# Designing a minibinder for an ERAP1-like C-terminal domain

The surface this binder covers is mostly helical, with an adjoining loop. It presents a strip of methionines, leucines and aromatic residues, bordered by glutamates and arginines. The target is an ERAP1-like C-terminal domain-containing protein from Rotaria, and the sequence may represent just one of its domains.

Target sequence: MTDKWIDTLHRDLILSTACQYELNDCIDHAQELFQEWFDPSNNTTEINDREIVYCTNMRLGNRTLFQFLLHQYQITNDLQEISRLQLALACTKDIQLIQYLLEIYFNPKINIIQRQDIFSGIRLICRNSIAINECWSYIRSQWKYLLENFGQSLYFNQFIRDVTGKFNTEQQLSELEVFMEQTMDKVRSMF

Starting binder: MDFDEAKEKLKTFDKEYEELKKKAREKAKKGDFEPIEEIASFLYDFGILLNSAQELLRDLMERR

Predicted complex (target, then binder):
């Protein structure tokens, strides 16, 4: 196994890509593994497969599944499982669940998400293409909060680029220019 | 970063942003939006400057 760890990484990339592109065999397998987990007595999914199985099911899943995964996040003490569950929650295609996730990540008075998990959660949901417009709105309205709490993170620049990197319209250019000039005016007023 | 460094950075950012804005609008007329990513990258740099300026102001208020 140790001599073949590169092959394991290639297998994981292929499986992640196959489920990401919704190949039927990958979807069927992920759903089969996941159905046993709703029995609260056990989770039979192999640890190495959990990340993709959780995400694949949430991508296709409903609000009941979302609530189940969020509850699992709140009760688990395993840091690796917390990471898998946060990634899975971010896979939803339901815009109202995306809006809910963003609201709980950006409102520190809502005590559902642990503080150390907030920025990684924001980064995960803002890579979801369905979430881009909501994330852009939060960047503009919560810029001070983001800078004060996460501006020194090594991932802050990549977070901004994940949201704005595919902008390709006149409206998006205008919004970016307006926001840029507003932030510049704030800096000028300090001098 | 001190106050004078922040002012010099702001002057540089103003000049560079005006050049970038002009470039982005010229390219957008031709359907080319690649300069938007350059503006977004510049926004990150401004965010760092803004955060530094706010820390400077906060420090001055606490010292009395």
């Amino acid at each position: 196994m140790t001599d073949k760890w590169i092959d394991t990484l290639h297998r994981d990339l292929i499986l992640s890509t196959a489920c990401q592109y919704e190949l039927n065999d990958c979807i069927d397998h992920a759903q089969e593994l996941f159905q046993e987990w709703f029995d609260p007595s056990n989770n039979t999914t192999e640890i190495n497969d959990r990340e993709i199985v959780y995400c694949t099911n949430m991508r296709l899943g409903n609000r009941t599944l979302f609530q189940f995964l969020l509850h699992q996040y709140q009760i688990t003490n395993d840091l690796q499982e917390i990471s898998r569950l946060q990634l899975a929650l971010a896979c939803t295609k339901d815009i109202q669940l995306i809006q809910y996730l963003l609201e709980i990540y950006f409102n520190p008075k809502i005590n559902i998400i642990q503080r150390q998990d907030i920025f990684s959660g924001i980064r995960l949901i803002c890579r979801n293409s369905i979430a881009i417009n909501e994330c852009w709105s939060y960047i503009r309205s919560q810029w001070k909060y983001l800078l004060e709490n996460f501006g020194q993170s090594l991932y802050f620049n990549q977070f901004i680029r994940d949201v704005t990197g595919k902008f390709n319209t006149e409206q998006q250019l205008s919004e970016l220019e307006v926001f840029m000039e507003q932030t510049m005016d704030k800096v000028r007023s300090m001098f | 970063m001190d106050f004078d460094e922040a002012k010099e950075k702001l002057k540089t950012f103003d000049k560079e942003y005006e050049e970038l804005k002009k470039k982005a609008r010229e390219k957008a007329k031709k359907g080319d939006f690649e300069p938007i990513e350059e503006i977004a990258s510049f926004l990150y740099d401004f965010g760092i400057l803004l955060n530094s300026a706010q820390e400077l102001l906060r420090d001055l208020m606490e010292r009395r």

The binder has 64 residues and meets the target with two helices. Helix 1 lies along target residues from F191 to E170, while helix 2 rests against W143, L147, F167, M180, V187 and their neighbors.

All structures and binding effects described here are computed, and none is measured. Each step mutates the current lead, initially the starting binder, and is compared with it. Mutations always refer to the binder.

## Step 1: G47R/E55I

G47R/E55I is predicted to weaken binding, and is not kept. In helix 2, G47 only grazes the target's W143 and L147, and E55 grazes its Q152. The mutant cannot be placed reliably, so its contacts are unknown. A charged arginine may suit that nonpolar patch poorly, but either mutation could be responsible.

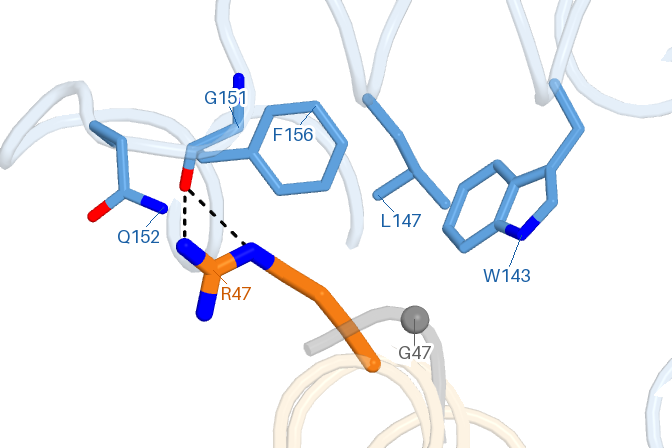
G47R near target W143, L147 and F156, with the old side chain in gray, the new one in orange and target residues in blue. These views use one predicted model apiece and draw its polar contacts as dashes; some don't hold up in repeat predictions, and the text doesn't count them.

## Step 2: R25A/I36V/Q54L

R25A/I36V/Q54L underperforms in silico and is dropped. In the lead, R25 of helix 1 forms salt bridges with target E170 and E177. On helix 2, I36 sits against target F167 and L173, and Q54 against M190. Alanine cannot make those bridges and valine has less reach, but with no dependable model of the complex, the cause stays open.

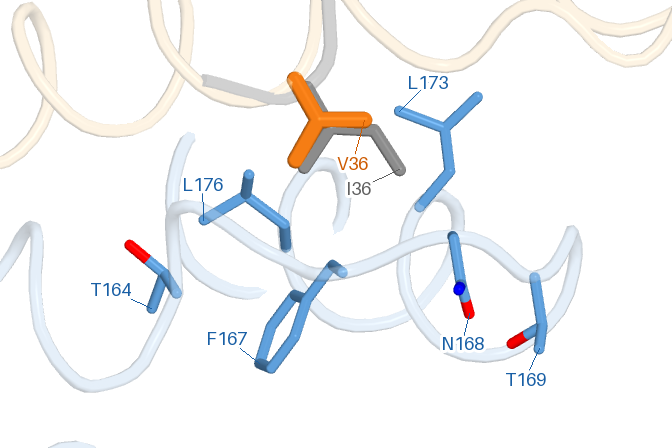
I36V beside target F167, L173 and L176.

## Step 3: F3M/D14E/L43N

With F3M/D14E/L43N the binder is less likely to bind, by the model, so the lead stands. On helix 1, M3 retains the contact with target F191, and E14 keeps the salt bridge to R188 while adding M184. On helix 2, L43 had nestled against target W143, F179 and M180. The binder now sits differently, with N43 hydrogen bonding to T164 and the backbone of F167. Losing a hydrophobic anchor is a plausible cause, though it is not isolated here.

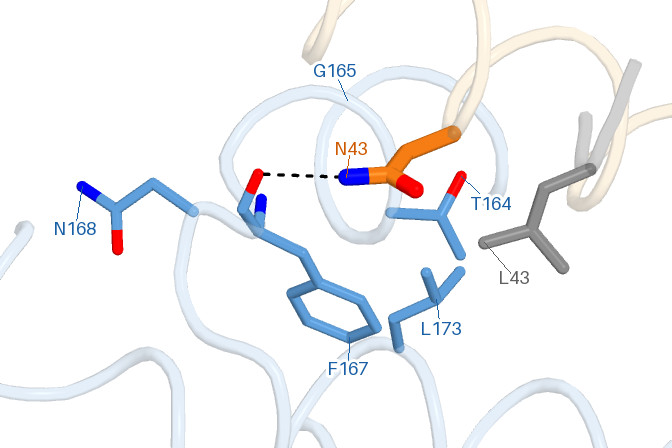
L43N near target T164, G165 and F167, with the old binder laid onto the new pose.

## Step 4: Y17D/F46Y

The predicted effect of Y17D/F46Y is strongly negative, and the pair is discarded. Y17 in helix 1 covers target M180, E181 and M184 and hydrogen bonds to E181. F46 in helix 2 meets the same methionines. No trustworthy pose emerges for the mutant. Aspartate would remove a ring and bring negative charge toward E181, while tyrosine would add a hydroxyl to a greasy site, and either could hurt.

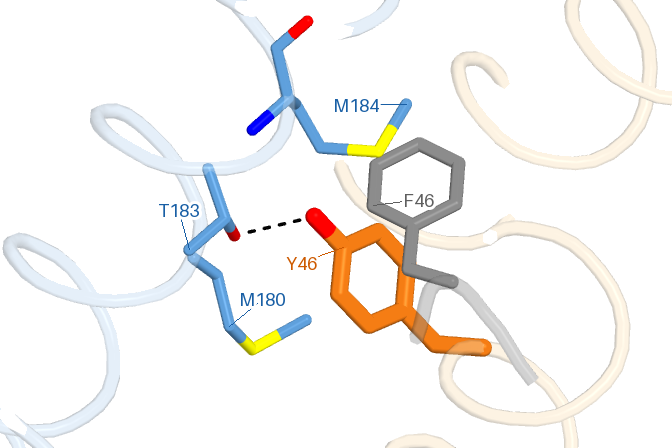
F46Y next to target M180, T183 and M184.

## Step 5: N51G/R58E

N51G/R58E leaves predicted binding about the same, and the lead is unchanged. Late in helix 2, N51 brushes target L147, E148 and Q152, and R58 brushes E148. Neither replacement holds a lasting contact, which suggests that these fringe interactions contribute little.

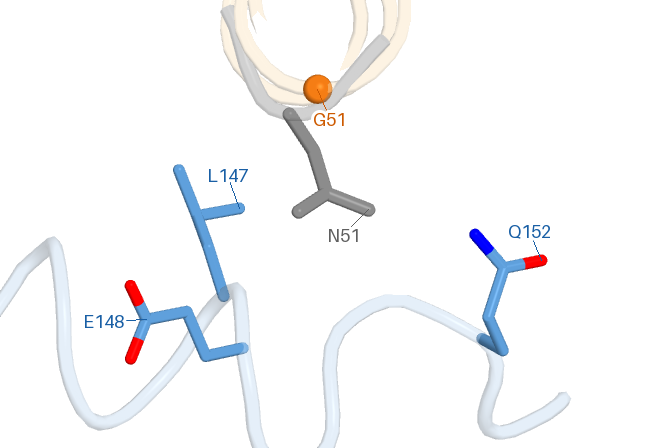
N51G near target L147, E148 and Q152.

## Step 6: F46I

F46I is predicted to strengthen binding and becomes the current lead. Isoleucine keeps the phenylalanine's contacts with target M180 and M184 and adds T183 and V187. The binder's L50 also reaches target K186. A compact, branched side chain appears to fit this stretch of target helix better than a flat ring.

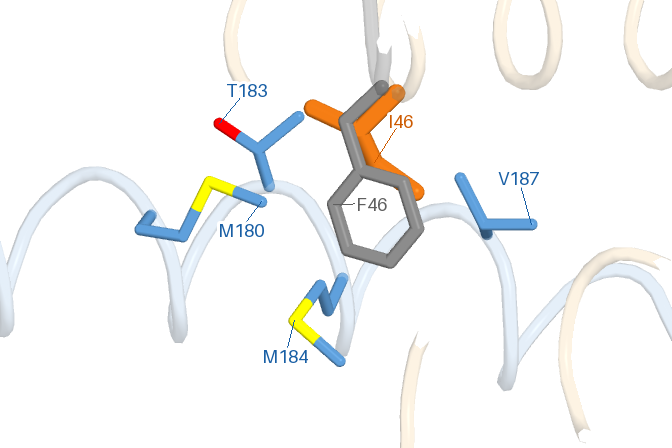
F46I among target M180, T183, M184 and V187.

## Step 7: K29R

K29R makes no appreciable difference in silico and is not adopted. Neither lysine nor arginine at this helix 1 position engages the target consistently. The contact between binder L50 and target K186 disappears, apparently at little cost.

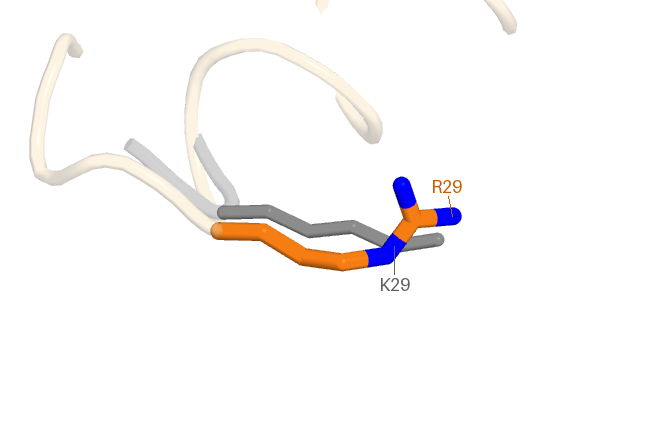
K29R, with no target residue close enough to be drawn.

## Step 8: I39K/I46M/L49R

The model rates I39K/I46M/L49R far less likely to bind, and the F46I design remains the lead. All three sites lie on the nonpolar face of helix 2: I39 touches target L176, I46 the patch around M180 and M184, and L49 touches V187. The mutant's placement is too uncertain to read. Putting positive charges against leucine and valine is a likely liability, although the methionine's share is unknown.

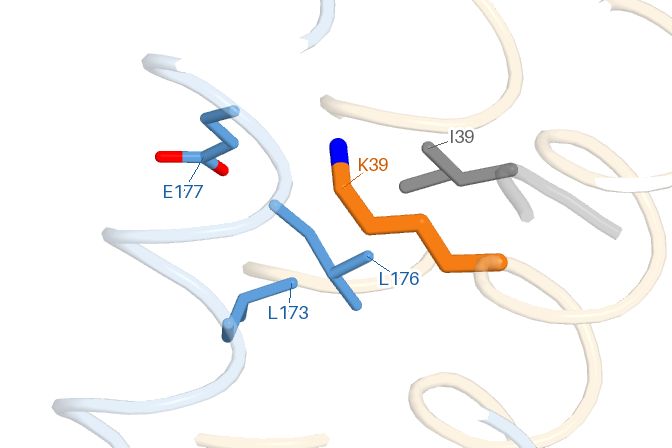
I39K by target L173, L176 and E177.

## Step 9: K21R/Q54M

K21R/Q54M outperforms the lead in silico and replaces it. In helix 1, R21 stays against target E177 but loses the lysine's salt bridge to E181. In helix 2, M54 keeps target M190 and adds K144. Elsewhere, binder R25 gains a hydrogen bond to S174, L43 trades W143 for W136, and I46 loses V187. Methionine may suit M190 better than a polar glutamine does, but neither mutation can be credited alone.

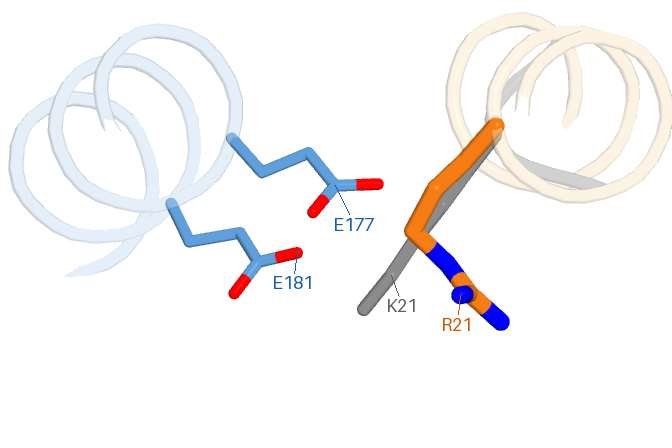
K21R alongside target E177 and E181.

## Step 10: R25Q/A40S/G47L

For R25Q/A40S/G47L the predicted effect is positive, and all three mutations carry forward. Q25 gives up the arginine's salt bridges and instead hydrogen bonds to target E177. In helix 2, A40 simply touched target T164, whereas S40 hydrogen bonds to it and to the backbone of R161 and G165. L47 reaches target W143, N157 and I160, where glycine offered almost nothing.

Nearby, binder S41 gains a hydrogen bond to R161, I39 meets M180 and Y44 meets Q158, while L43 loses W136 and L176. The serine's bonds and the leucine's added bulk are both plausible sources of the gain.

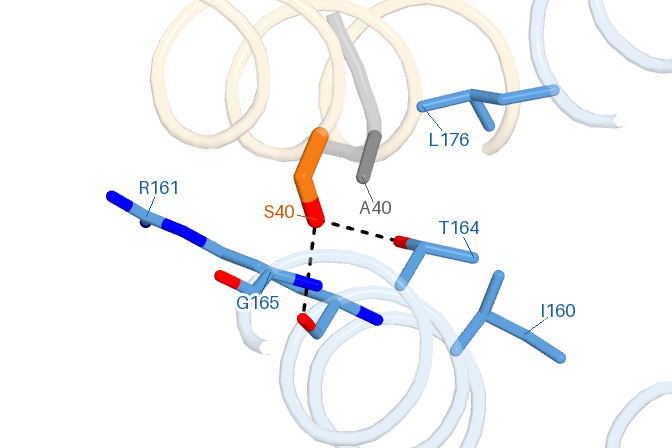
A40S beside target R161, T164 and G165.

## Step 11: L43R

L43R is predicted to weaken binding greatly and is set aside. L43 sits among target I160, F179 and M180. With arginine, the binder adopts another pose and this residue has no stable partner. The pocket seems unable to accommodate a long, charged side chain.

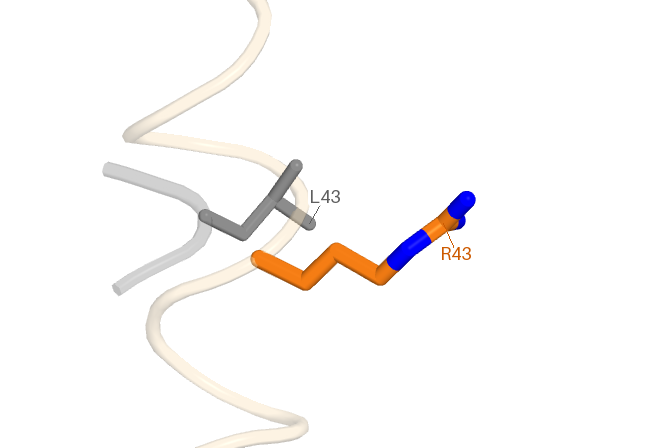
L43R, with the old binder laid onto the new pose and no target residue close enough to be drawn.

## Step 12: L47I

L47I underperforms by a wide margin in silico, so leucine stays. Isoleucine still touches target W143, N157 and I160 and adds F156, while a contact with M180 passes from binder I39 to I46. These contacts do not explain the drop. Branching next to the backbone may fit this site, or the binder's helix, less well.

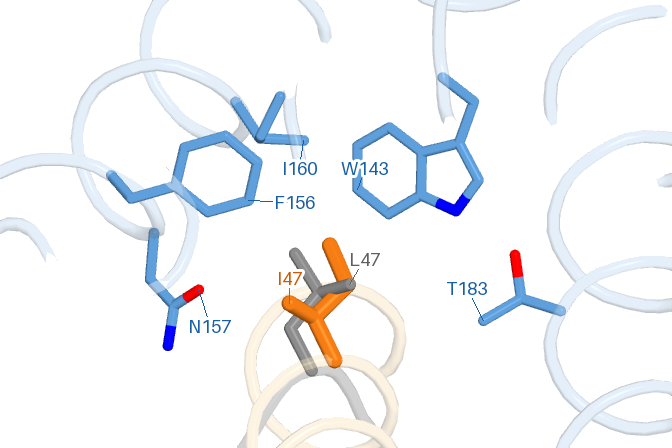
L47I among target W143, F156, N157 and I160.

## Step 13: L43V

L43V makes the binder much less likely to bind, by the model, and is not retained. The pose shifts, and valine lies against target V187 instead of I160, F179 and M180. Together with the asparagine and arginine variants, this suggests that position 43 needs both nonpolar character and leucine's reach.

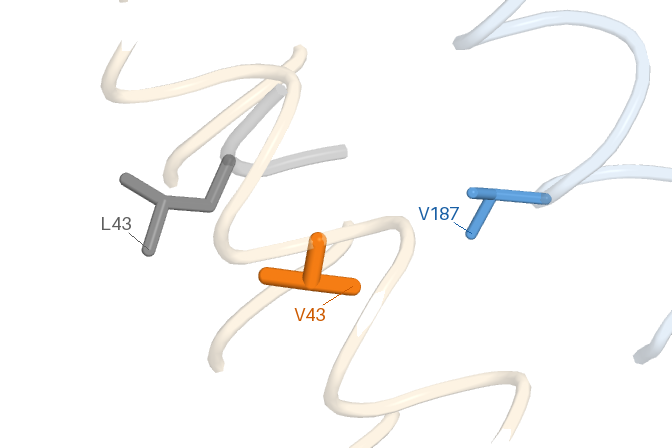
L43V near target V187, with the old binder laid onto the new pose.

## Step 14: R21Q

The predicted effect of R21Q is roughly neutral, and arginine remains. Glutamine keeps the contact with target E177 and adds a hydrogen bond to it, while binder S41 loses its bond to R161. A positive charge therefore seems dispensable at position 21.

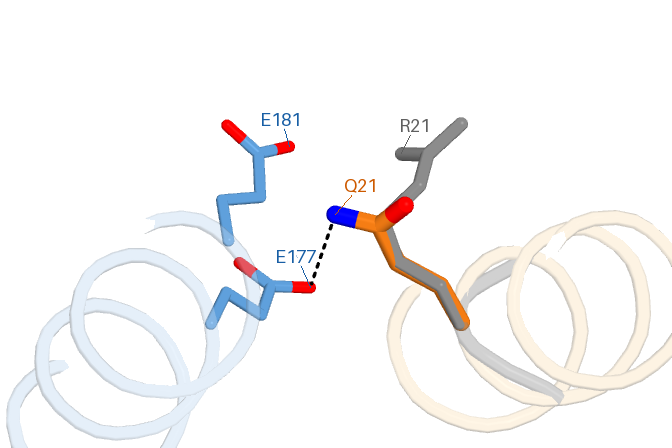
R21Q next to target E177 and E181.

## Step 15: F42L

By the model, F42L is more likely to bind, and it becomes the current lead. Both side chains at this helix 2 position touch target M180, so the contact differences lie elsewhere. Binder Y17 gains hydrogen bonds to E181 and the backbone of E177, and L10 gains M184, while D14 loses M184 and A53 loses M190. The smaller leucine may let helix 1 settle more favorably against the target.

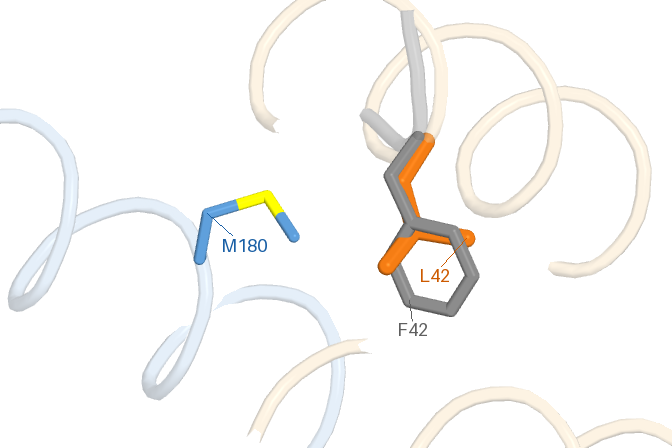
F42L against target M180.

## Step 16: N51G

N51G has essentially no predicted effect and is not taken up. In this lead, N51 hydrogen bonds to the backbone of target G151, whereas glycine makes no persistent contact. As step 5 also suggests, this edge of the interface seems to matter little.

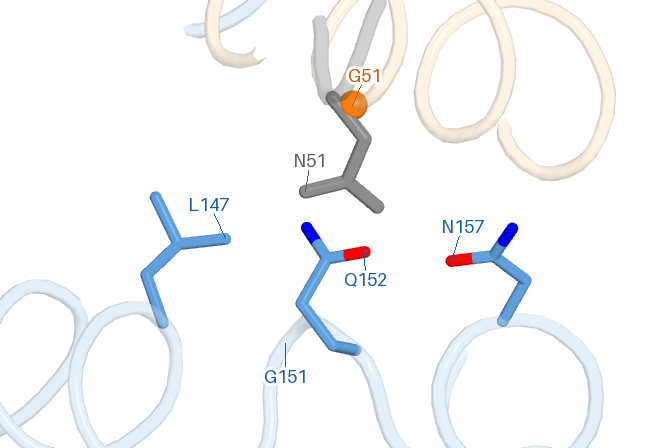
N51G near target L147, G151 and Q152.

## What this target wants from a binder

The best design is the lead from step 15, carrying K21R/R25Q/A40S/F42L/F46I/G47L/Q54M. It far outperforms the starting binder in silico, and its interface is predicted with confidence.

Final binder: MDFDEAKEKLKTFDKEYEELRKKAQEKAKKGDFEPIEEISSLLYDILILLNSAMELLRDLMERR

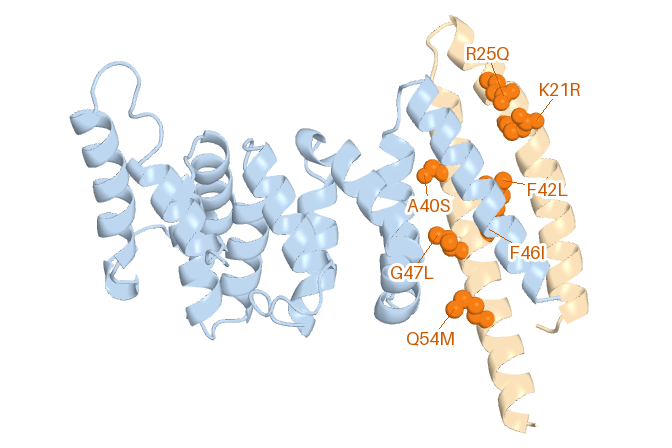
The whole final complex, with the target in pale blue, the binder in pale orange and side chains that differ from the start as orange spheres.

The predictions favor an aliphatic face on helix 2. Single mutations give the firmest support: leucine at 43 for target I160, F179 and M180, leucine over isoleucine at 47 beside W143, and smaller residues in place of phenylalanine around M180, namely L42 and I46. Binder I36, I39, L49, L50 and M54 extend this face from target F167 to M190, though none is tested alone.

Around that core, the favored model uses polar side chains that find partners: S40 at target T164 and the nearby backbone, Q25 at E177, and D14 at R188. Y17 both covers the target's methionines and hydrogen bonds to E181, while F3 and L10 close over F191. These roles rest on modelled contacts and grouped mutations. Binder positions 21, 29, 51 and 58 tolerate the substitutions tried with little predicted effect.

The predictions argue against a charged or shorter residue at 43, isoleucine at 47 and, less directly, new charges on the nonpolar face at 17, 39, 47 or 49. Extra contacts alone are a poor guide, since even swapping leucine for its isomer can sharply lower predicted binding.